# Side-chain choices for a nanobody against Profftella methyltransferase E

The starting design is a nanobody (VHH) modelled against ribosomal RNA small subunit methyltransferase E from Profftella, possibly a single domain of it. All structures and binding outcomes here are computed, not measured.

Target: MLRFYYPIPFIIGQYLYLPDNIVNHLNVLHIKYRNTIILFNGFGGEYIAKLISIKKKILIKISSFSSSEMELPYTIILIQALPENRKFNLIIEKSVELGVKIIQPITTNRCVQLNNERITKKRIRWKNIIISATEQSGRNILPILAPNISFNNWLISKIFCKRILLSPRGKQKLSHWANNNQYTQKVELLIGPEGGFTEKEENLASKYGVIILSLGRRILRTETASLVALAILNGAWGEM

Starting design: EVQLVESGGGLVQAGGSLRLSCVASGIDIEVNDLAWYRQPPGNERDWVATIFNDNTFYADSVKGRFTVSRDNAKNTLYLQMNSLEPEDTATYYCWDAWYGIWGQGTLVTVSS

Modelled complex:
């Protein structure tokens, strides 16, 4: 059943016309072979809607509500040092599928610096990827795309949760740490850009209490590291 | 910190117009989904309008009279309210869907 984000309140029994962006998407997907869709508005739960009239405009009726959710019972915050454009698109899409709650872009020493004008356009694209991945994965709550911040500003933030930096220099594997920390409610996972973190950045992170862990003996690309790290946590904590 | 600050409310005669502003800080309103709600005296908050991916959506009670828009350079959401009626009397709130935050509200009073 097709699923669409539509950020307005719904009332069971309500008739309404779908917006053009959803209509265009449905026309590409051959809506004439379907009689229902799912709508979610981000407030939790989802609505089943019946297609009543399929003309230039599409009229629907909100028929029922389901309060079920696909959210993890713990919170994973992905702190992602900005990689090359297309790699971050992949990381966003797949981290949403893996249940991430918050995606926090950061800038580090080995990241490419972007001006505000270019970053705004990229953030609009990233938001649309989050929406599409949320629709496709069956989630009814959009992961938050946090404002871009620097590595130093992230470090000094006063957050009372586990903070993990993934580096080949980590002495303990993430999987071993996760198995020994089964009741973690909230974790920040810090993943470096293509060039990784500098030793100075890792030492500073350690001074702020960040736990330096590894993903094994081979060096992983940033997009591989982020997805593998999420999968390891979910596997260790019973969600995969 | 993320904040939404509404302004532009006041007393207006029926048939008149007002433009409300919601200035955002700590977020980029070009990226986020934003909405206007209103709370009539002694009642619950009612949805008024939403802007999402440059698409606009309106409650039936305000369609054709109210227009939501934004100025990305000023990081400001607007609600243009025309043909005001006494039933539009309420405190109007700006809301960010992604962070779930509200502004403090701005009072609109429409006299007959």
């Amino acid at each position: 059943m097709l699923r669409f984000y539509y950020p307005i309140p719904f009332i069971i029994g309500q008739y309404l016309y779908l917006p053009d962006n959803i209509v265009n998407h449905l026309n590409v997907l051959h809506i004439k072979y379907r009689n229902t869709i799912i709508l979610f508005n981000g407030f939790g739960g989802e609505y089943i809607a019946k297609l009543i009239s399929i003309k230039k405009k599409i009229l629907i009726k909100i028929s029922s509500f389901s309060s079920s959710e696909m959210e993890l019972p713990y919170t994973i915050i992905l702190i992602q040092a900005l990689p090359e454009n297309r790699k971050f698109n992949l990381i966003i899409e797949k981290s949403v599928e893996l249940g991430v709650k918050i995606i926090q872009p950061i800038t580090t020493n080995r990241c490419v610096q972007l001006n505000n004008e270019r970053i705004t356009k990229k953030r609009i694209r990233w938001k649309n990827i989050i929406i599409s991945a949320t629709e496709q994965s069956g989630r009814n709550i959009l992961p938050i795309l946090a404002p871009n911040i620097s590595f130093n500003n992230w470090l000094i933030s006063k957050i009372f949760c586990k903070r993990i930096l993934l580096s080949p220099r980590g002495k303990q594997k993430l999987s071993h740490w996760a198995n020994n920390n089964q009741y973690t409610q909230k974790v920040e996972l810090l993943i470096g850009p293509e060039g990784g973190f500098t030793e100075k950045e890792e030492n500073l992170a350690s001074k702020y209490g960040v736990i330096i862990l590894s993903l094994g003996r081979r060096i992983l690309r940033t997009e591989t590291a982020s997805l593998v790290a999420l999968a390891i946590l979910n596997g260790a904590w019973g969600e995969m | 910190e993320v904040q939404l600050v509404e302004s532009g409310g006041g007393l207006v005669q029926a048939g008149g117009s007002l433009r409300l502003s919601c200035v955002a800080s700590g977020i980029d309103i070009e990226v986020n989904d934003l909405a206007w709600y209103r709370q009539p005296p002694g009642n619950e908050r009612d949805w008024v309008a939403t802007i999402f991916n440059d698409n606009t959506f309106y409650a039936d009670s305000v369609k054709g009279r109210f227009t939501v828009s934004r100025d990305n350079a000023k990081n400001t959401l607007y609600l243009q309210m025309n043909s005001l009626e006494p039933e539009d009397t309420a405190t109007y709130y700006c809301w960010d869907a992604w962070y779930g935050i509200w502004g403090q509200g701005t009072l609109v009073t429409v006299s007959s």

Numbering runs sequentially along each chain, without an antibody scheme. The binder's Trp47, Phe52 and Phe57 cover the target's Tyr5 to Pro9, while its CDR1 meets the helix carrying Thr120 and Lys127. In CDR3, Trp98 and Tyr99 lie along the target loop from Leu142 to Pro147. Each design substitutes binder residues in the incumbent, the best design so far, and is compared with it.

## Asn32Ser, Phe52Trp and Ala97Leu

Q: Is predicted binding better after Asn32Ser, Phe52Trp and Ala97Leu?

A: Better, yes, and this becomes the incumbent. In CDR2, Trp52 keeps phenylalanine's contacts with the target's Tyr5 and Pro7 and adds Tyr6 and Asn21. In CDR3, Leu97 rests on target Pro7, where alanine only grazed Tyr5. Ser32, like asparagine, hardly reaches target Lys127, and CDR1 loses contacts with Thr120 and Arg123. Fuller nonpolar coverage plausibly helps, but no substitution can be credited alone.

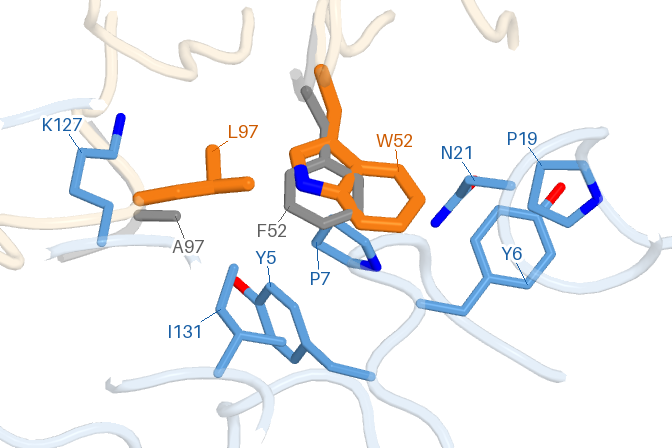
Phe52Trp and Ala97Leu near target Tyr5, Pro7 and Asn21, with old side chains gray, new ones orange and target residues blue. These views use one predicted model apiece and draw its polar contacts as dashes; the text goes by what most predictions agree on, which may be fewer bonds.

## Ile29Val, Asn53Asp and Phe57Leu

Q: Could you say whether the modelled binder attaches better after Ile29Val, Asn53Asp and Phe57Leu?

A: No, it attaches less well, and the incumbent stays. Position 29 has no stable contact either way. Asp53 forms a salt bridge with target Lys127, whereas asparagine only brushed Asn21. However, Leu57 loses target Pro19, and Trp52 loses target Asn21. The new charge pair apparently cannot offset the other changes.

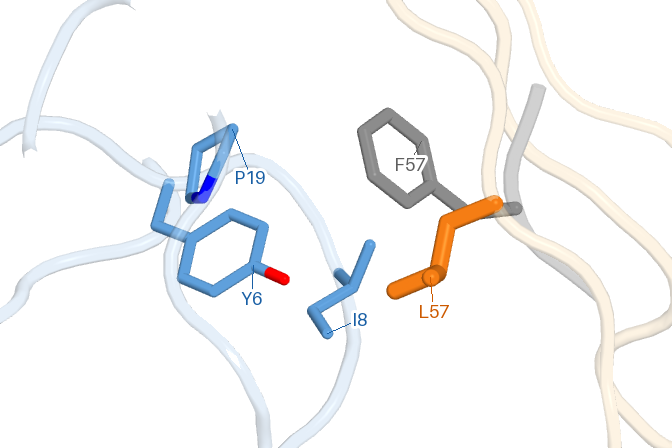
Phe57Leu beside target Tyr6, Ile8 and Pro19.

## Trp95Ile, Trp98Tyr and Tyr99Val

Q: Are Trp95Ile, Trp98Tyr and Tyr99Val bad news for predicted binding?

A: Yes, they are, and none is kept. Position 95 loses a faint touch on target Phe43. Tyr98 holds the target's Lys127 and Leu142 but gives up Ile130 and Ile131. Val99 merely skims target Ile144, without tyrosine's hydrogen bonds. Shrinking these CDR3 side chains probably uncovers hydrophobic surface, though their effects cannot be separated.

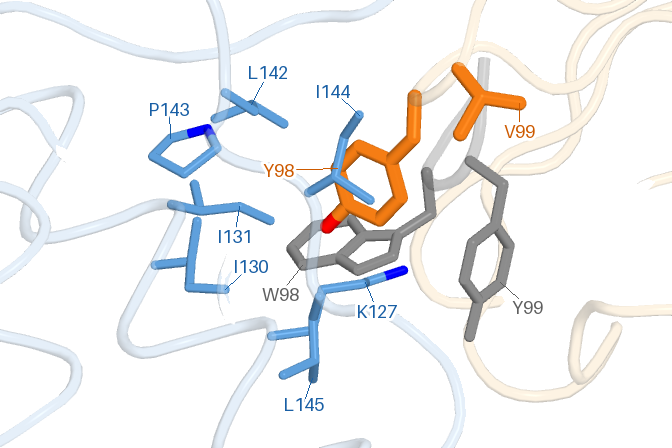
Trp98Tyr and Tyr99Val near target Lys127, Ile130, Ile131 and Leu142 to Leu145.

## Trp52Ile

Q: Is binding expected to be better after Trp52Ile?

A: No, it is far worse, so Trp52 stays. Tryptophan spans the target's Tyr5, Tyr6, Pro7 and Asn21, whereas the isoleucine design cannot be placed reliably on the target. A short, branched side chain probably cannot replace the broad ring.

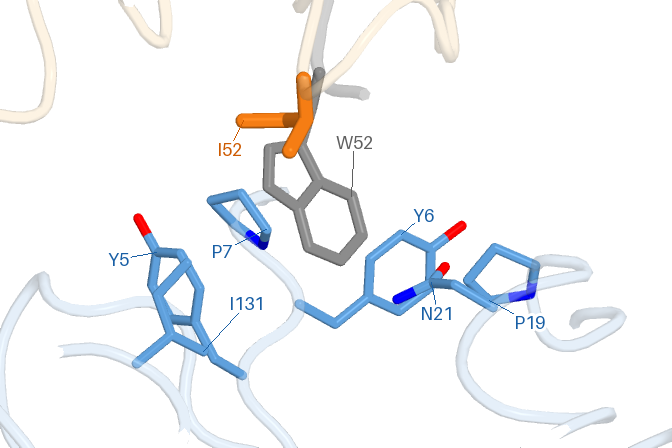
Trp52Ile beside target Tyr5, Tyr6, Pro7 and Asn21.

## Asp28Ser, Asp33Ser and Trp52Gln

Q: Does the modelled binder attach better with Asp28Ser, Asp33Ser and Trp52Gln?

A: No, much less well, and the incumbent stands. The substitutions remove Asp28's light touch on target Thr120, Asp33's salt bridge to target Lys127 and the ring at 52. No dependable binding position emerges. Losing tryptophan is a likely contributor, given the isoleucine result.

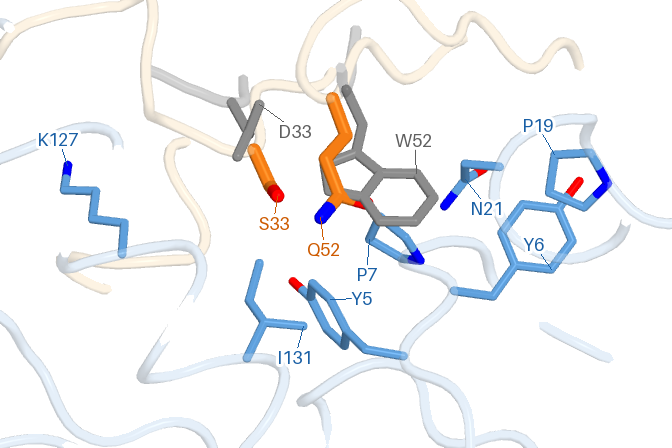
Trp52Gln and Asp33Ser near target Tyr5, Pro7 and Lys127.

## Tyr99Ile

Q: Is Tyr99Ile bad news for computed binding?

A: No, it is good news, and this design becomes the incumbent. Tyrosine lay against the target's Ile144, Ala146 and Pro147 and hydrogen-bonded to Arg123 and the Leu145 backbone. Isoleucine keeps only Pro147, while binder Asp28 regains a hydrogen bond to target Thr120. The contacts do not readily explain the gain, although a compact side chain may let the binder settle more comfortably.

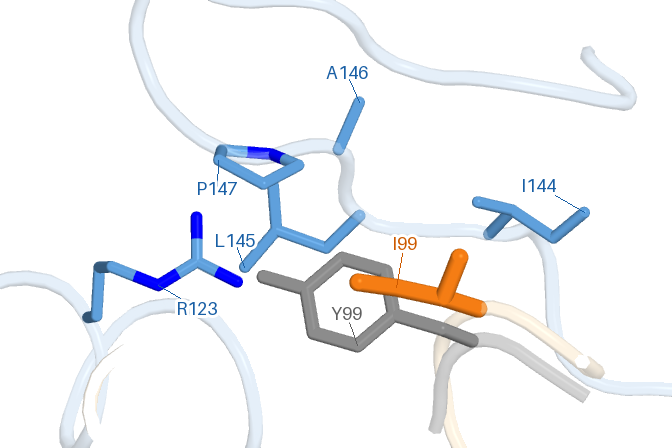
Tyr99Ile beside target Arg123 and Ile144 to Pro147.

## Leu97Lys

Q: Is predicted binding better after Leu97Lys?

A: No, it is worse, and Leu97 remains. Leucine sits on target Pro7, while lysine shifts to Tyr5 and finds no charged partner. The Asp28 hydrogen bond to target Thr120 also disappears. An unpaired charge probably suits this nonpolar patch poorly.

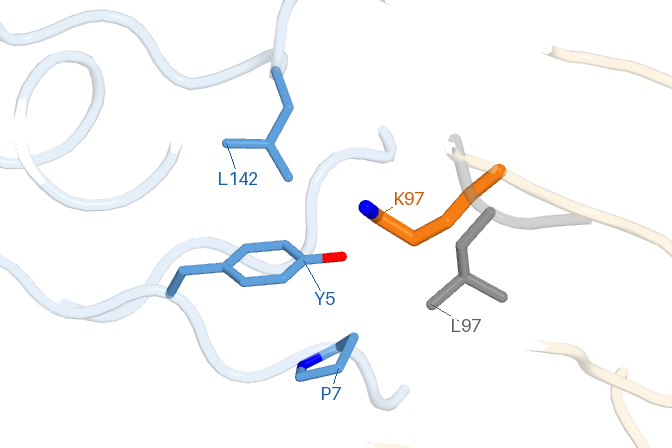
Leu97Lys near target Tyr5, Pro7 and Leu142.

## Trp52Ala

Q: Would you expect the binder to attach better after Trp52Ala?

A: No, it is predicted to attach far less well, so the substitution is dropped. In this incumbent, tryptophan covers the target's Tyr5, Pro7 and Asn21, but alanine scarcely reaches Pro7. Binder Thr50 picks up contacts with Pro7 and Asp33 forms a salt bridge with target Lys127, yet these apparently cannot replace the ring.

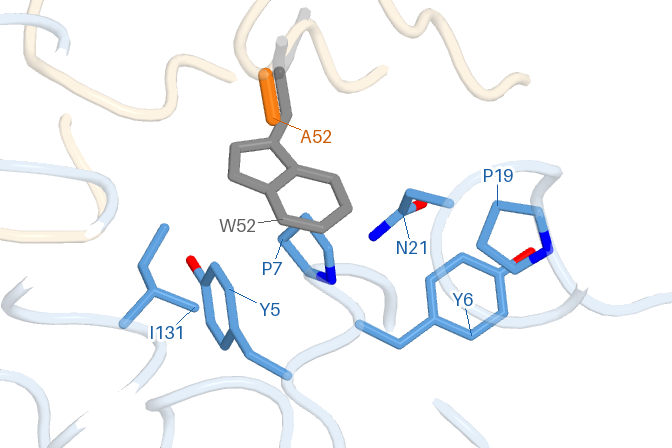
Trp52Ala beside target Tyr5, Pro7 and Asn21.

## Phe57Leu

Q: Is Phe57Leu on its own bad news for modelled binding?

A: Yes, it is, and Phe57 stays. Leucine keeps the target's Tyr6 and Ile8 but loses Pro19, with no contact changes elsewhere. The longer reach of the aromatic ring seems to matter, and its loss may also have hurt the earlier design containing Leu57.

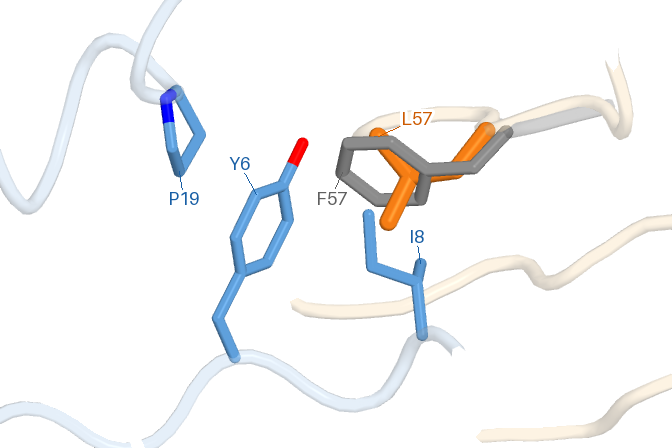
Phe57Leu with target Tyr6, Ile8 and Pro19.

## Trp52Tyr

Q: Is computed binding better after Trp52Tyr?

A: No, it is far worse, and the incumbent holds. Tyrosine still lies against the target's Tyr5 and Pro7 but misses Asn21, and Asp28 loses its hydrogen bond to target Thr120. Being aromatic is apparently not enough here, and the size and shape of tryptophan's fused rings probably count.

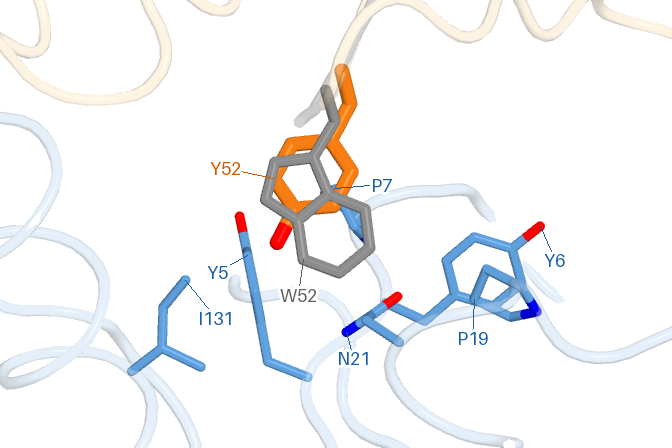
Trp52Tyr near target Tyr5, Pro7 and Asn21.

## Asp33Leu

Q: Can you say whether the modelled binder attaches better after Asp33Leu?

A: No, it attaches far less well, so Asp33 is retained. In this incumbent, the CDR1 aspartate only brushes target Lys127. Leucine contacts the target's Tyr5 and Pro7 instead, but Asp28 and Val31 lose target Thr120, and Ile99 loses target Pro147. Added bulk may shift the binder away from its other footholds.

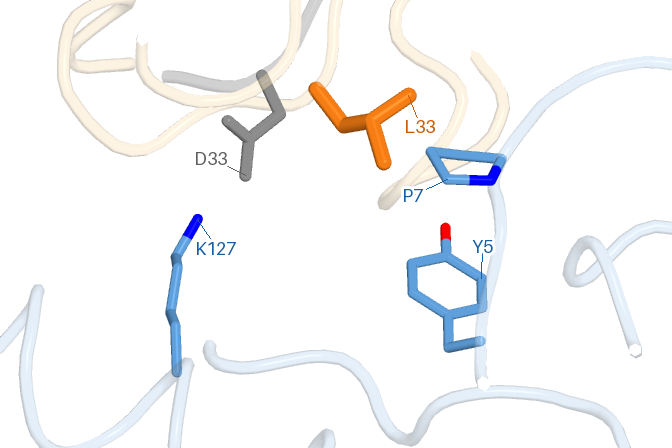
Asp33Leu among target Tyr5, Pro7 and Lys127.

## Asp33Ser

Q: Is Asp33Ser alone bad news for predicted binding?

A: Yes, though less so than leucine, and it is not kept. Serine trades the light touch on target Lys127 for a hydrogen bond to Tyr5, and Leu97 gains target Phe43. Since serine is small, bulk cannot explain both results at 33. Both substitutions remove a negative charge near Lys127, which may help even without a steady salt bridge.

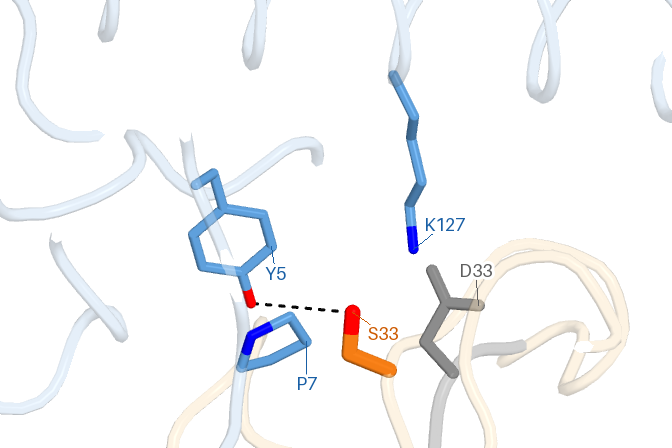
Asp33Ser near target Tyr5, Pro7 and Lys127.

## Ile99Trp

Q: Is modelled binding better after Ile99Trp?

A: No, it is far worse, and Ile99 stays. Tryptophan adds the target's Ile144 and Ala146 to isoleucine's contact with Pro147, so lost contact is not the explanation. As with tyrosine, a large ring may fit awkwardly against this loop.

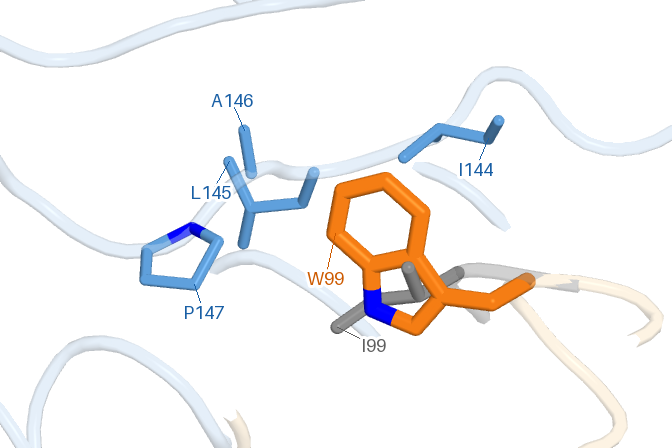
Ile99Trp along target Ile144 to Pro147.

## Asp33Glu, Trp52Leu and Ile99Asn

Q: Is the binder predicted to attach better after Asp33Glu, Trp52Leu and Ile99Asn?

A: No, far less well, and the incumbent is unchanged. Glu33 preserves the charge near target Lys127, but Leu52 removes the ring over target Tyr5 and Pro7, and Asn99 replaces the nonpolar partner of target Pro147. The complex cannot be modelled with confidence. Position 52 is a likely cause, though it is not isolated here.

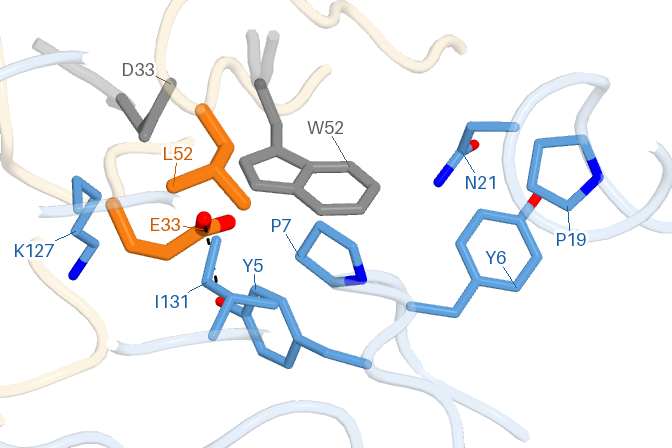
Trp52Leu and Asp33Glu near target Tyr5, Pro7, Asn21 and Lys127.

## Gly100Arg

Q: Is Gly100Arg bad news for computed binding?

A: No, it is good news, and this becomes the incumbent. Glycine makes no lasting contact, whereas arginine hydrogen-bonds to the backbone of target Leu142 and lies against Ile144. Its long chain and polar tip seem to suit a loop offering both nonpolar surface and exposed backbone. The gain comes despite losing Asp28's hydrogen bond to target Thr120.

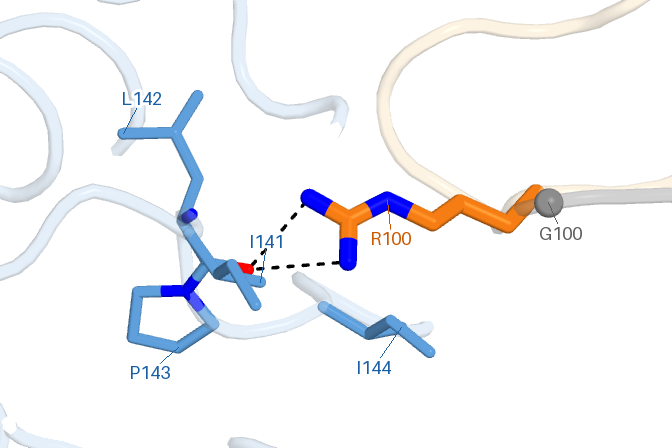
Gly100Arg beside target Ile141 to Ile144.

## What this target wants from a binder

The best design carries Asn32Ser, Phe52Trp, Ala97Leu, Tyr99Ile and Gly100Arg. It is predicted to bind far better than the start, with a confidently modelled interface.

Final design: EVQLVESGGGLVQAGGSLRLSCVASGIDIEVSDLAWYRQPPGNERDWVATIWNDNTFYADSVKGRFTVSRDNAKNTLYLQMNSLEPEDTATYYCWDLWIRIWGQGTLVTVSS

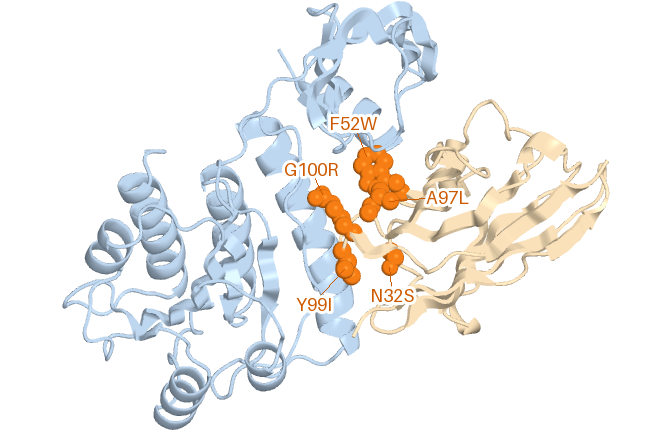
The final complex, with the target pale blue, the binder pale orange and side chains that differ from the start as orange spheres.

The predictions favor broad aromatic and nonpolar coverage of the target's Tyr5 to Pro9. Binder Trp52 is central, since every design that replaces it fares far worse. Phe57 extends the coverage to target Pro19, Leu97 rests on Pro7, and framework Trp47, never varied, covers Ile8 and Pro9.

On the other side, binder Trp98 spans the target's Lys127, Ile130, Ile131 and Leu142, although it is never substituted alone. The predictions prefer compact, nonpolar isoleucine at 99 against target Pro147, arginine at 100 reaching the target's Leu142 backbone, and aspartate at 33 near target Lys127.

They disfavor smaller side chains at 52 and 57, lysine at 97, large rings at 99, and leucine or serine at 33. An extra contact or hydrogen bond does not by itself mean better predicted binding.